Q: The target is a KTSC domain-containing protein from an unclassified Mucilaginibacter: MPSTVIAHIGYDAETKKLTIVYVSGHTYVYHSVPETVYKDLKASRVKGRYLRFFVKDKYLFEKIASPVPIDTSPAT

The starting binder is an antibody Fv, numbered sequentially along each chain: VH: QVQLVQSGAEVKKPGSSVKVSCEASGVIFSTSDISWVRQAPGQGLEWMGGIEVSNGKTNYAQKFQGRVTITADGLTSTVYMELSRLRSEDTAVYFCARGLKASPYSPYVLYIWGQGTMVTVSA VL: DIQMTQSPSSLSASVGDRVTITCRASQSIDTSLNWYQQKPGKAPSLLIFSASRLQSGVPSRFSGSGSGTDFTLTISSLQPEDFATYYCQQNYDDRYTFGQGTKVEIK

Here is the predicted structure of the unmutated complex.
Amino acid sequence: MPSTVIAHIGYDAETKKLTIVYVSGHTYVYHSVPETVYKDLKASRVKGRYLRFFVKDKYLFEKIASPVPIDTSPAT
Amino acid sequence: QVQLVQSGAEVKKPGSSVKVSCEASGVIFSTSDISWVRQAPGQGLEWMGGIEVSNGKTNYAQKFQGRVTITADGLTSTVYMELSRLRSEDTAVYFCARGLKASPYSPYVLYIWGQGTMVTVSA
Amino acid sequence: DIQMTQSPSSLSASVGDRVTITCRASQSIDTSLNWYQQKPGKAPSLLIFSASRLQSGVPSRFSGSGSGTDFTLTISSLQPEDFATYYCQQNYDDRYTFGQGTKVEIK
């Protein structure tokens, strides 16, 4: 995938939602993620690899933002 | 507090139509996937169709193609299912359910369900 | 459409029993198979997705296995709250289909 560099990692311990924002602007919310997984991801020196092995394909997710062409309105 | 709250029970005559609503809260509605699943009394679950709210794309089970219409209203965060030309065998509880993905290329997994709406079709 | 066949249609079991429910697809669906639990008068709830992934909050006595056409839901030690109807459902294609259900009753 182009631009798999993580720009931001958010976590809501009450709802157990992990938010991953990529530098590309793609944003994913993973549901039912244990706080320990978030803490391990946050502490990892290789966050992209950690995400691939321990988050992707393990938790249900939704995509809540995608990049649009630069001349598009900021509706996202 | 993700919730799907459906409209109340309906009693309908054969040949008429019914429109059931499903109001979503605690979710991002504009990127939601909502499916409709029905269950006749004492029977199993039957998927009817669904909508991707972001682009309005609908998909219907072959059995219901031409009789079911699913729409979304972003102003009220509500999805509607309309079933036309009702028959007695359409008597069922109708559920809405919100989908999430297990992988980028798969369809949705129905993780949160509404409370159900009983529709009774009788002369 | 992809047909999903569950076996058995019903079973009687005692608390503490190991319960196995099978689901067969009419074609290969890889691991695109979900399991739902439904109690009388309630909406279904998700137990397992992707054949073997346990949904959050679901007790570890539930497990799923299989790929291709043959899938299994296992309850290792049946509890009183597990008496319900269980459905498998494929989401391999975009026209989802459910198995006919398996009712688990108190012996």

Where does it sit?

A: Against the target's strand Phe61 to Ile64, neighboring Leu60 and nearby His31, mainly through heavy-chain CDR-H3 and CDR-H1. All structures and outcomes here are computed, not measured.

Q: What comes of serine in place of heavy-chain Thr31 and asparagine in place of light-chain Asp93?

A: The design is more likely to bind, by the model, and becomes the running best. Heavy-chain Ser31 keeps threonine's contact with target Ile64 and adds a hydrogen bond to Glu62, a plausible source of the gain. Light-chain 93 makes no lasting contact either way.

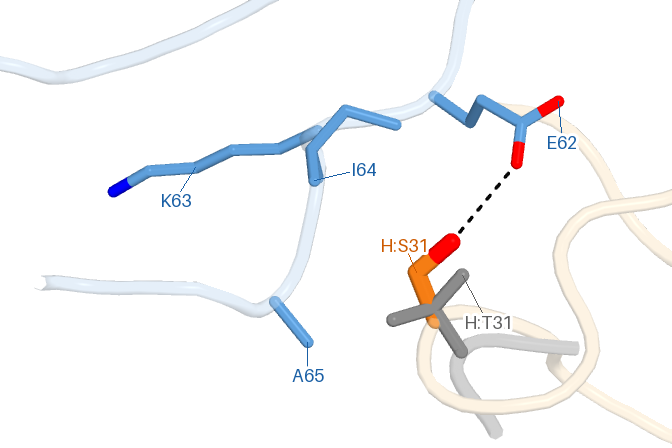
Serine in place of heavy-chain Thr31 near target Glu62 and Ile64, with old side chains gray, new ones orange and target residues blue. Each close-up shows one of several predicted models, with close polar atoms joined by dashes; a bond that most other predictions lack is treated as absent in the text.

Q: And heavy-chain asparagine in place of Ile28, threonine in place of Ser31 and alanine in place of Thr58?

A: Binding is less likely, by the model. Threonine loses the Glu62 hydrogen bond, and polar asparagine only grazes target Ile64, where isoleucine offered a hydrophobic partner. Heavy-chain 58 lies outside the interface.

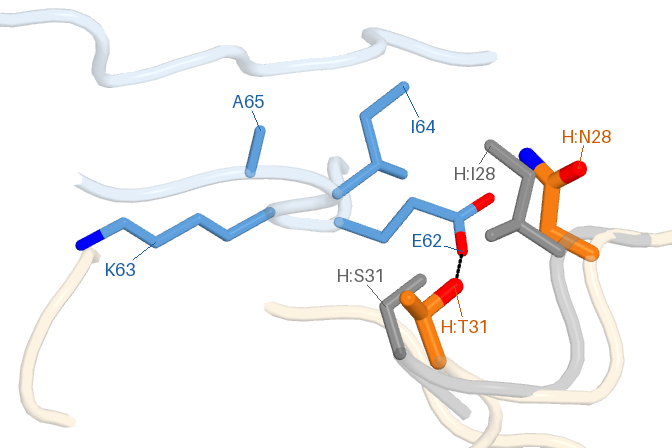
Heavy-chain Asn28 and Thr31 near target Glu62 and Ile64.

Q: What about heavy-chain aspartate in place of Asn55 and tyrosine in place of Lys101?

A: The model makes this design less likely to bind. Tyrosine keeps lysine's backbone hydrogen bond to target Phe61 and reaches Lys63, which heavy-chain Pro104 now bonds to as well. However, heavy-chain Ser31 loses its Glu62 bond, perhaps offsetting that. Heavy-chain 55 makes no lasting contact.

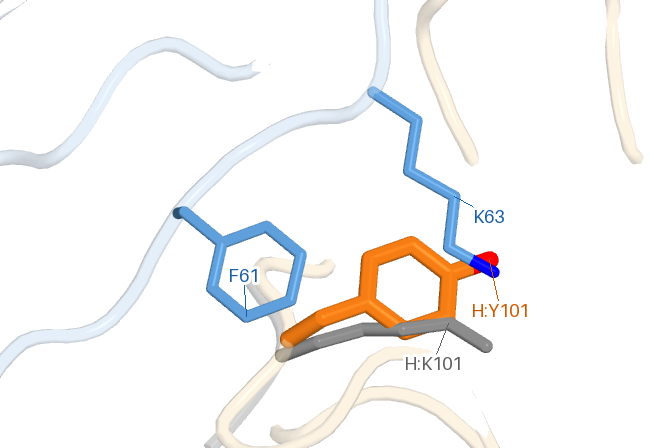
Heavy-chain Tyr101 beside target Phe61 and Lys63.

Q: Heavy-chain tryptophan in place of Leu100 and aspartate in place of Ala102?

A: Binding becomes far less likely, and the model finds no reliable placement. Leucine nestles among target His31, Leu60, Phe61 and Glu62, where tryptophan may be too large. Aspartate could also put a charge beside hydrophobic Leu60 and Phe61.

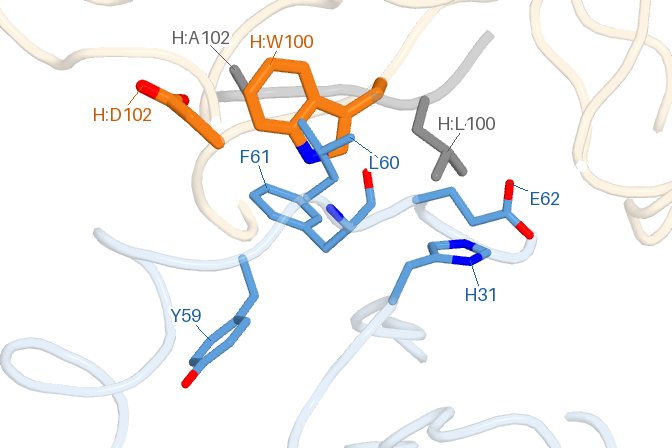
Heavy-chain Trp100 and Asp102 near target His31, Leu60 and Phe61.

Q: How about heavy-chain tyrosine in place of Lys101 and histidine in place of Ser103, with light-chain asparagine in place of Arg53 and phenylalanine in place of Tyr96?

A: This design is more likely to bind, by the model, and all these edits enter the running best. Heavy-chain His103 hydrogen-bonds to target Asp57, whereas serine only brushed Phe61. Heavy-chain Tyr101 reaches Lys63, and Pro104 gains Tyr28 and a Lys63 bond, although Ser31 loses Glu62. Light-chain Asn53 preserves arginine's bond to the Asp57 backbone, while Phe96 stays clear. The broader CDR-H3 contact probably helps.

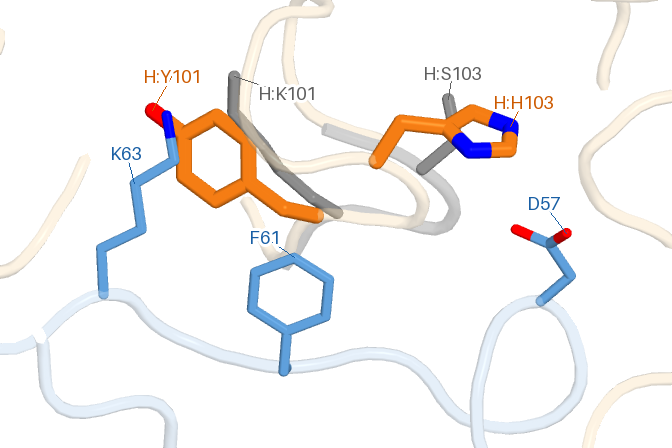
Heavy-chain Tyr101 and His103 with target Asp57, Phe61 and Lys63.

Q: And heavy-chain tyrosine in place of Glu52, aspartate in place of Asn55 and isoleucine in place of Arg98?

A: By the model, binding is more likely, making this the running best. Arginine's salt bridge to target Glu62 disappears, and none of the new residues steadily touches the target. Instead, heavy-chain Val27 rests against Glu62, while the backbones of Gly26 and Ile28 bond to target Lys17 and Glu62, respectively. Removing arginine may let CDR-H1 settle closer, though that edit is not isolated.

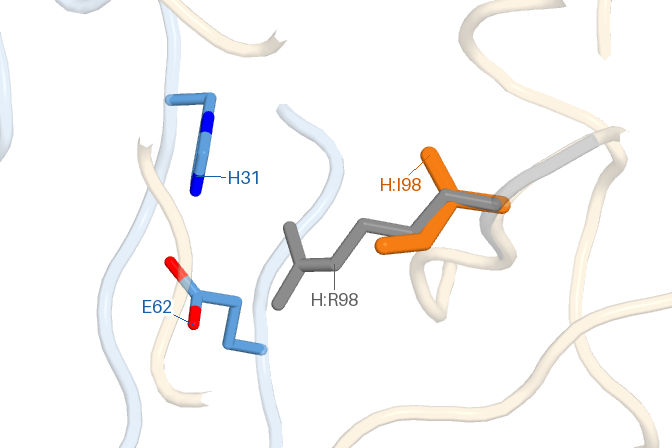
Heavy-chain Ile98 near target His31 and Glu62.

Q: What about aspartate in place of both heavy-chain Ile28 and Ser31?

A: The design is much less likely to bind, by the model, which cannot place it confidently. Both original residues lie against target Ile64. Carboxylates would suit that hydrophobic surface poorly and could repel Glu62.

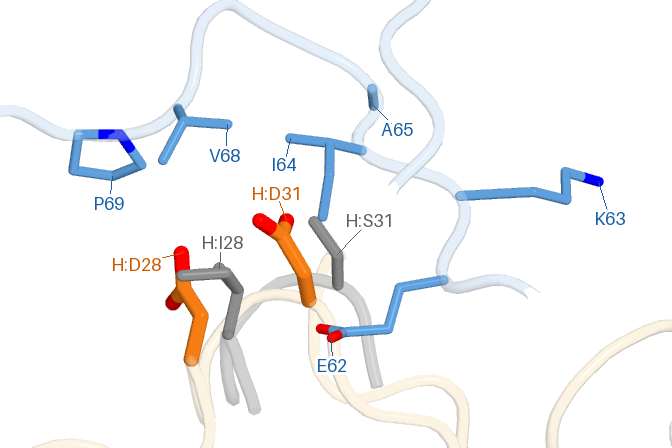
Heavy-chain Asp28 and Asp31, laid onto the earlier pose, near target Glu62 and Ile64.

Q: Heavy-chain asparagine in place of Ser31, lysine in place of Tyr101, serine in place of Pro104 and glycine in place of Tyr105?

A: The modelled likelihood of binding falls sharply. Asparagine only skims target Ile64, lysine misses Lys63, and glycine gives up Met1. Serine loses proline's snug fit against target Pro2, Tyr28 and Phe61. CDR-H1 also releases Glu62, and new heavy-chain Tyr111 contacts apparently cannot compensate.

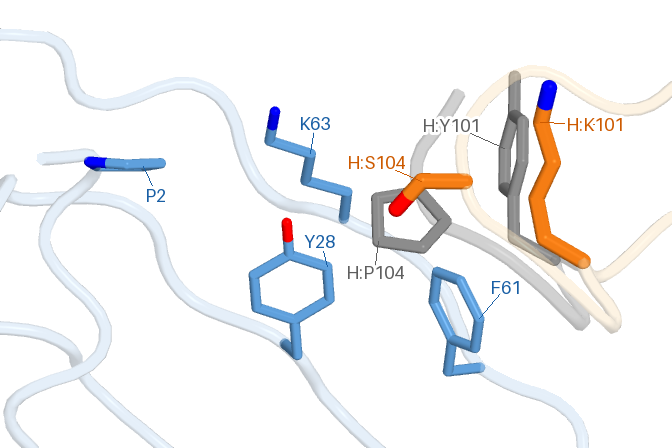
Heavy-chain Lys101 and Ser104 near target Pro2, Tyr28, Phe61 and Lys63.

Q: How does leucine in place of heavy-chain Pro104 fare, with light-chain tyrosine in place of Phe49 and lysine in place of Ser56?

A: It is far less likely to bind, by the model. Leucine keeps most of proline's contacts but loses target Phe61. Tyrosine trades packing against target Lys58 for a bond to its backbone, and lysine meets Ser32. These shifts hardly explain the drop; proline's rigidity may matter.

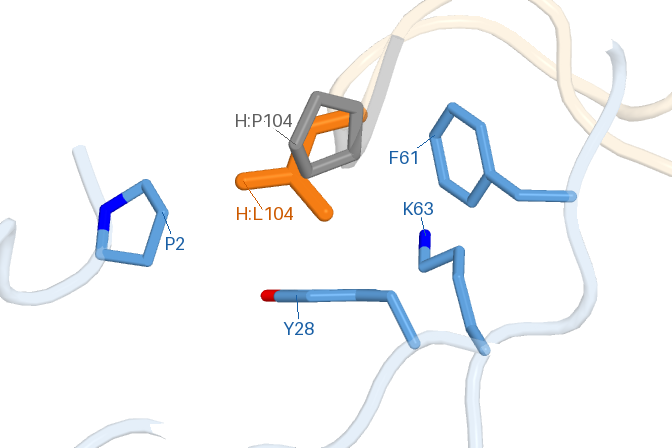
Heavy-chain Leu104 among target Pro2, Tyr28, Phe61 and Lys63.

Q: And heavy-chain glycine in place of His103 and arginine in place of both Tyr105 and Tyr111, with asparagine in place of light-chain Ser56?

A: The model rates binding much less likely. Heavy-chain 103 loses target Asp57, 105 loses Met1, Pro104 leaves Phe61, and CDR-H1 leaves Glu62. Those losses seem to outweigh heavy-chain Arg111 meeting Leu60 and light-chain Asn56 bonding to the Ser32 backbone.

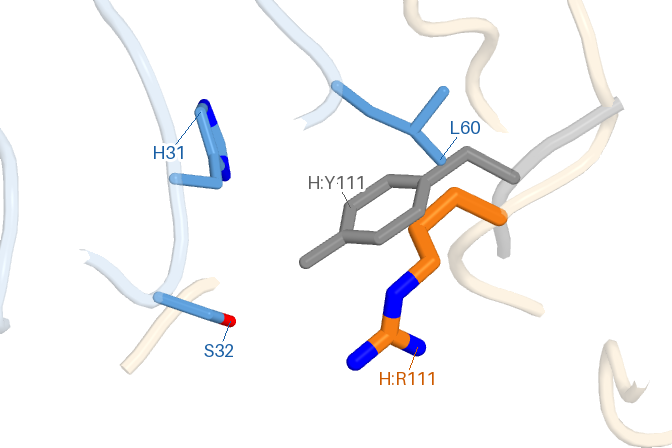
Heavy-chain Arg111 near target His31, Ser32 and Leu60.

Q: What about heavy-chain isoleucine in place of Gly26 and valine in place of Tyr101?

A: This design is far less likely to bind, by the model, and has no dependable pose. Glycine's flexibility may permit its backbone bond to target Lys17, and valine is probably too short to span Phe61 and Lys63.

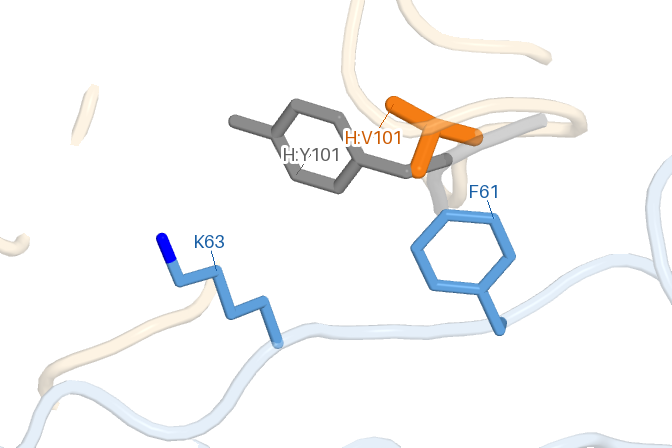
Heavy-chain Val101 beside target Phe61 and Lys63.

Q: Leucine in place of heavy-chain Tyr111, with light-chain histidine in place of Phe49 and leucine in place of Ser56?

A: Binding is much less likely, by the model, and no convincing complex emerges. Light-chain Phe49 covers target Lys58 and Leu60, which more polar histidine may do poorly. The other replaced residues make only glancing contacts.

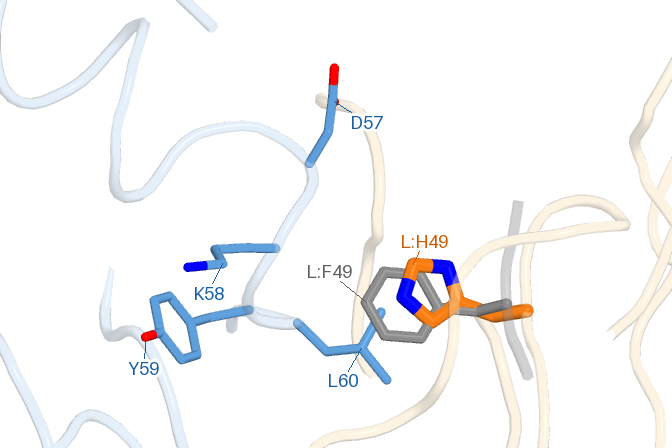
Light-chain His49 near target Lys58 and Leu60.

Q: And heavy-chain alanine in place of Val27, tryptophan in place of Tyr101 and valine in place of Ala102?

A: By the model, the chance of binding drops steeply, leaving the pose uncertain. Alanine offers less surface to target Glu62, while tryptophan and valine may crowd the loop against Phe61.

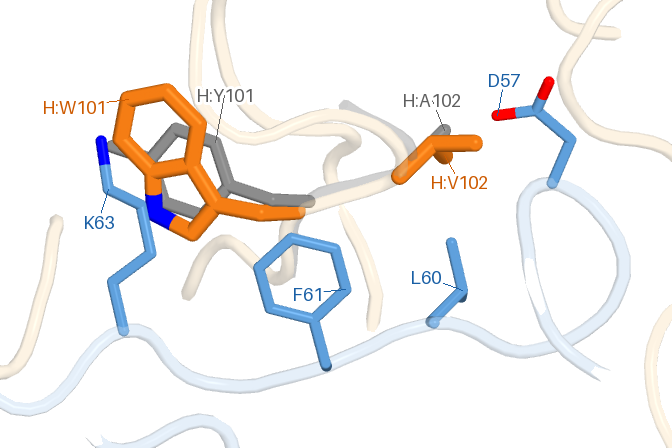
Heavy-chain Trp101 and Val102 near target Leu60, Phe61 and Lys63.

Q: How about serine in place of heavy-chain Tyr111 and tyrosine in place of light-chain Phe49?

A: The design is less likely to bind, by the model. Serine loses light contacts with target His31 and Ser32. Light-chain Tyr49 keeps Leu60 and again swaps Lys58 packing for a backbone bond. Either edit could be responsible.

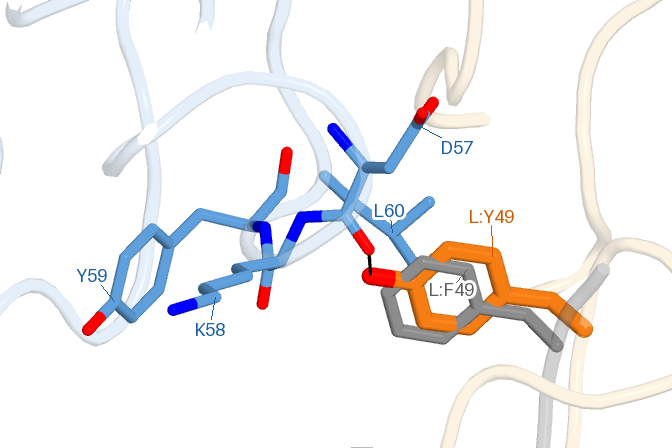
Light-chain Tyr49 beside target Lys58 and Leu60.

Q: Tryptophan in place of heavy-chain Gly26 and alanine in place of light-chain Phe49?

A: The model finds binding far less likely and settles on no pose. Tryptophan may distort the backbone facing target Lys17, and alanine removes the ring covering Leu60.

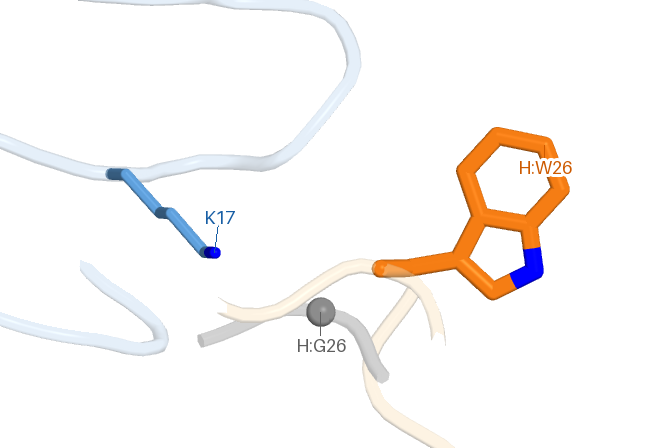
Heavy-chain Trp26, laid onto the earlier pose, near target Lys17.

Q: And heavy-chain lysine in place of Tyr101 and serine in place of His103?

A: This reversal is much less likely to bind, by the model. Lysine keeps target Phe61 but misses Lys63, serine loses the Asp57 bond, and heavy-chain Pro104 loses Tyr28 and its Lys63 bond. The pair evidently matters, though their separate shares remain unknown.

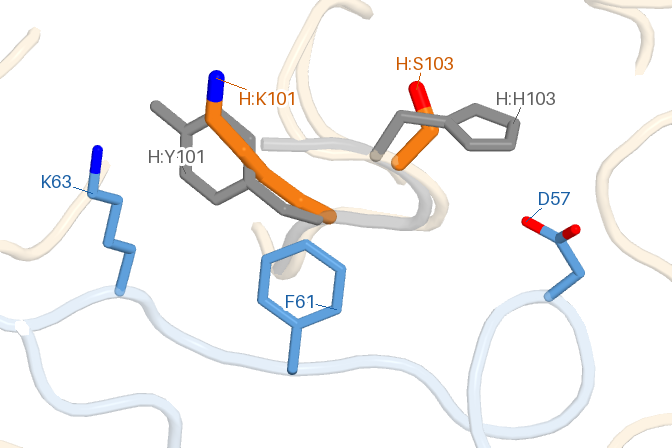
Heavy-chain Lys101 and Ser103 near target Asp57, Phe61 and Lys63.

Q: Which design is best overall?

A: The one combining heavy-chain Ser31, Tyr52, Asp55, Ile98, Tyr101 and His103 with light-chain Asn53, Asn93 and Phe96. By the model, it is far more likely to bind than the start, with a confidently predicted interface.

Its sequence is: VH: QVQLVQSGAEVKKPGSSVKVSCEASGVIFSSSDISWVRQAPGQGLEWMGGIYVSDGKTNYAQKFQGRVTITADGLTSTVYMELSRLRSEDTAVYFCAIGLYAHPYSPYVLYIWGQGTMVTVSA VL: DIQMTQSPSSLSASVGDRVTITCRASQSIDTSLNWYQQKPGKAPSLLIFSASNLQSGVPSRFSGSGSGTDFTLTISSLQPEDFATYYCQQNYNDRFTFGQGTKVEIK

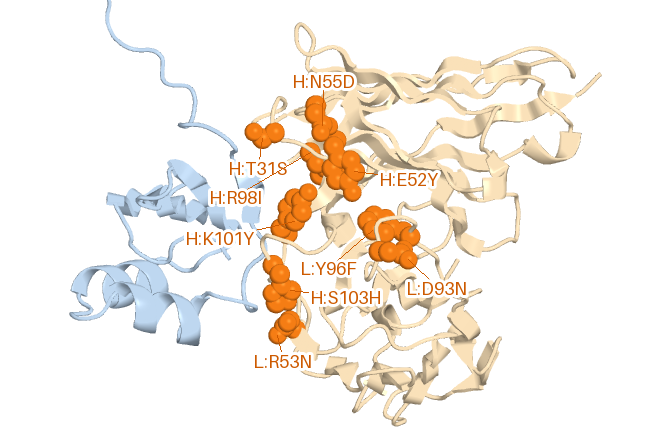
The final complex, target pale blue and binder pale orange, with side chains that differ from the start as orange spheres.

Q: What does this target want from a binder?

A: The predictions favor a heavy-chain CDR-H3 that follows the target's Phe61 strand: moderately sized, hydrophobic Leu100, a backbone bond from 101, aromatic Tyr101 paired with His103 as a partner for target Asp57, and rigid Pro104 against target Tyr28 and Phe61.

They also favor heavy-chain Gly26 near target Lys17, Val27 and the Ile28 backbone at Glu62, and Ile28 with small Ser31 at Ile64. Light-chain Phe49 covers target Leu60, and polar Asn53 bonds to the Asp57 backbone. The Glu62 salt bridge appears dispensable.

Though drawn from combined edits, the predictions argue against negative charge beside target Ile64, extra bulk at heavy-chain 26, 100 or 102, and replacing heavy-chain Pro104 or light-chain Phe49.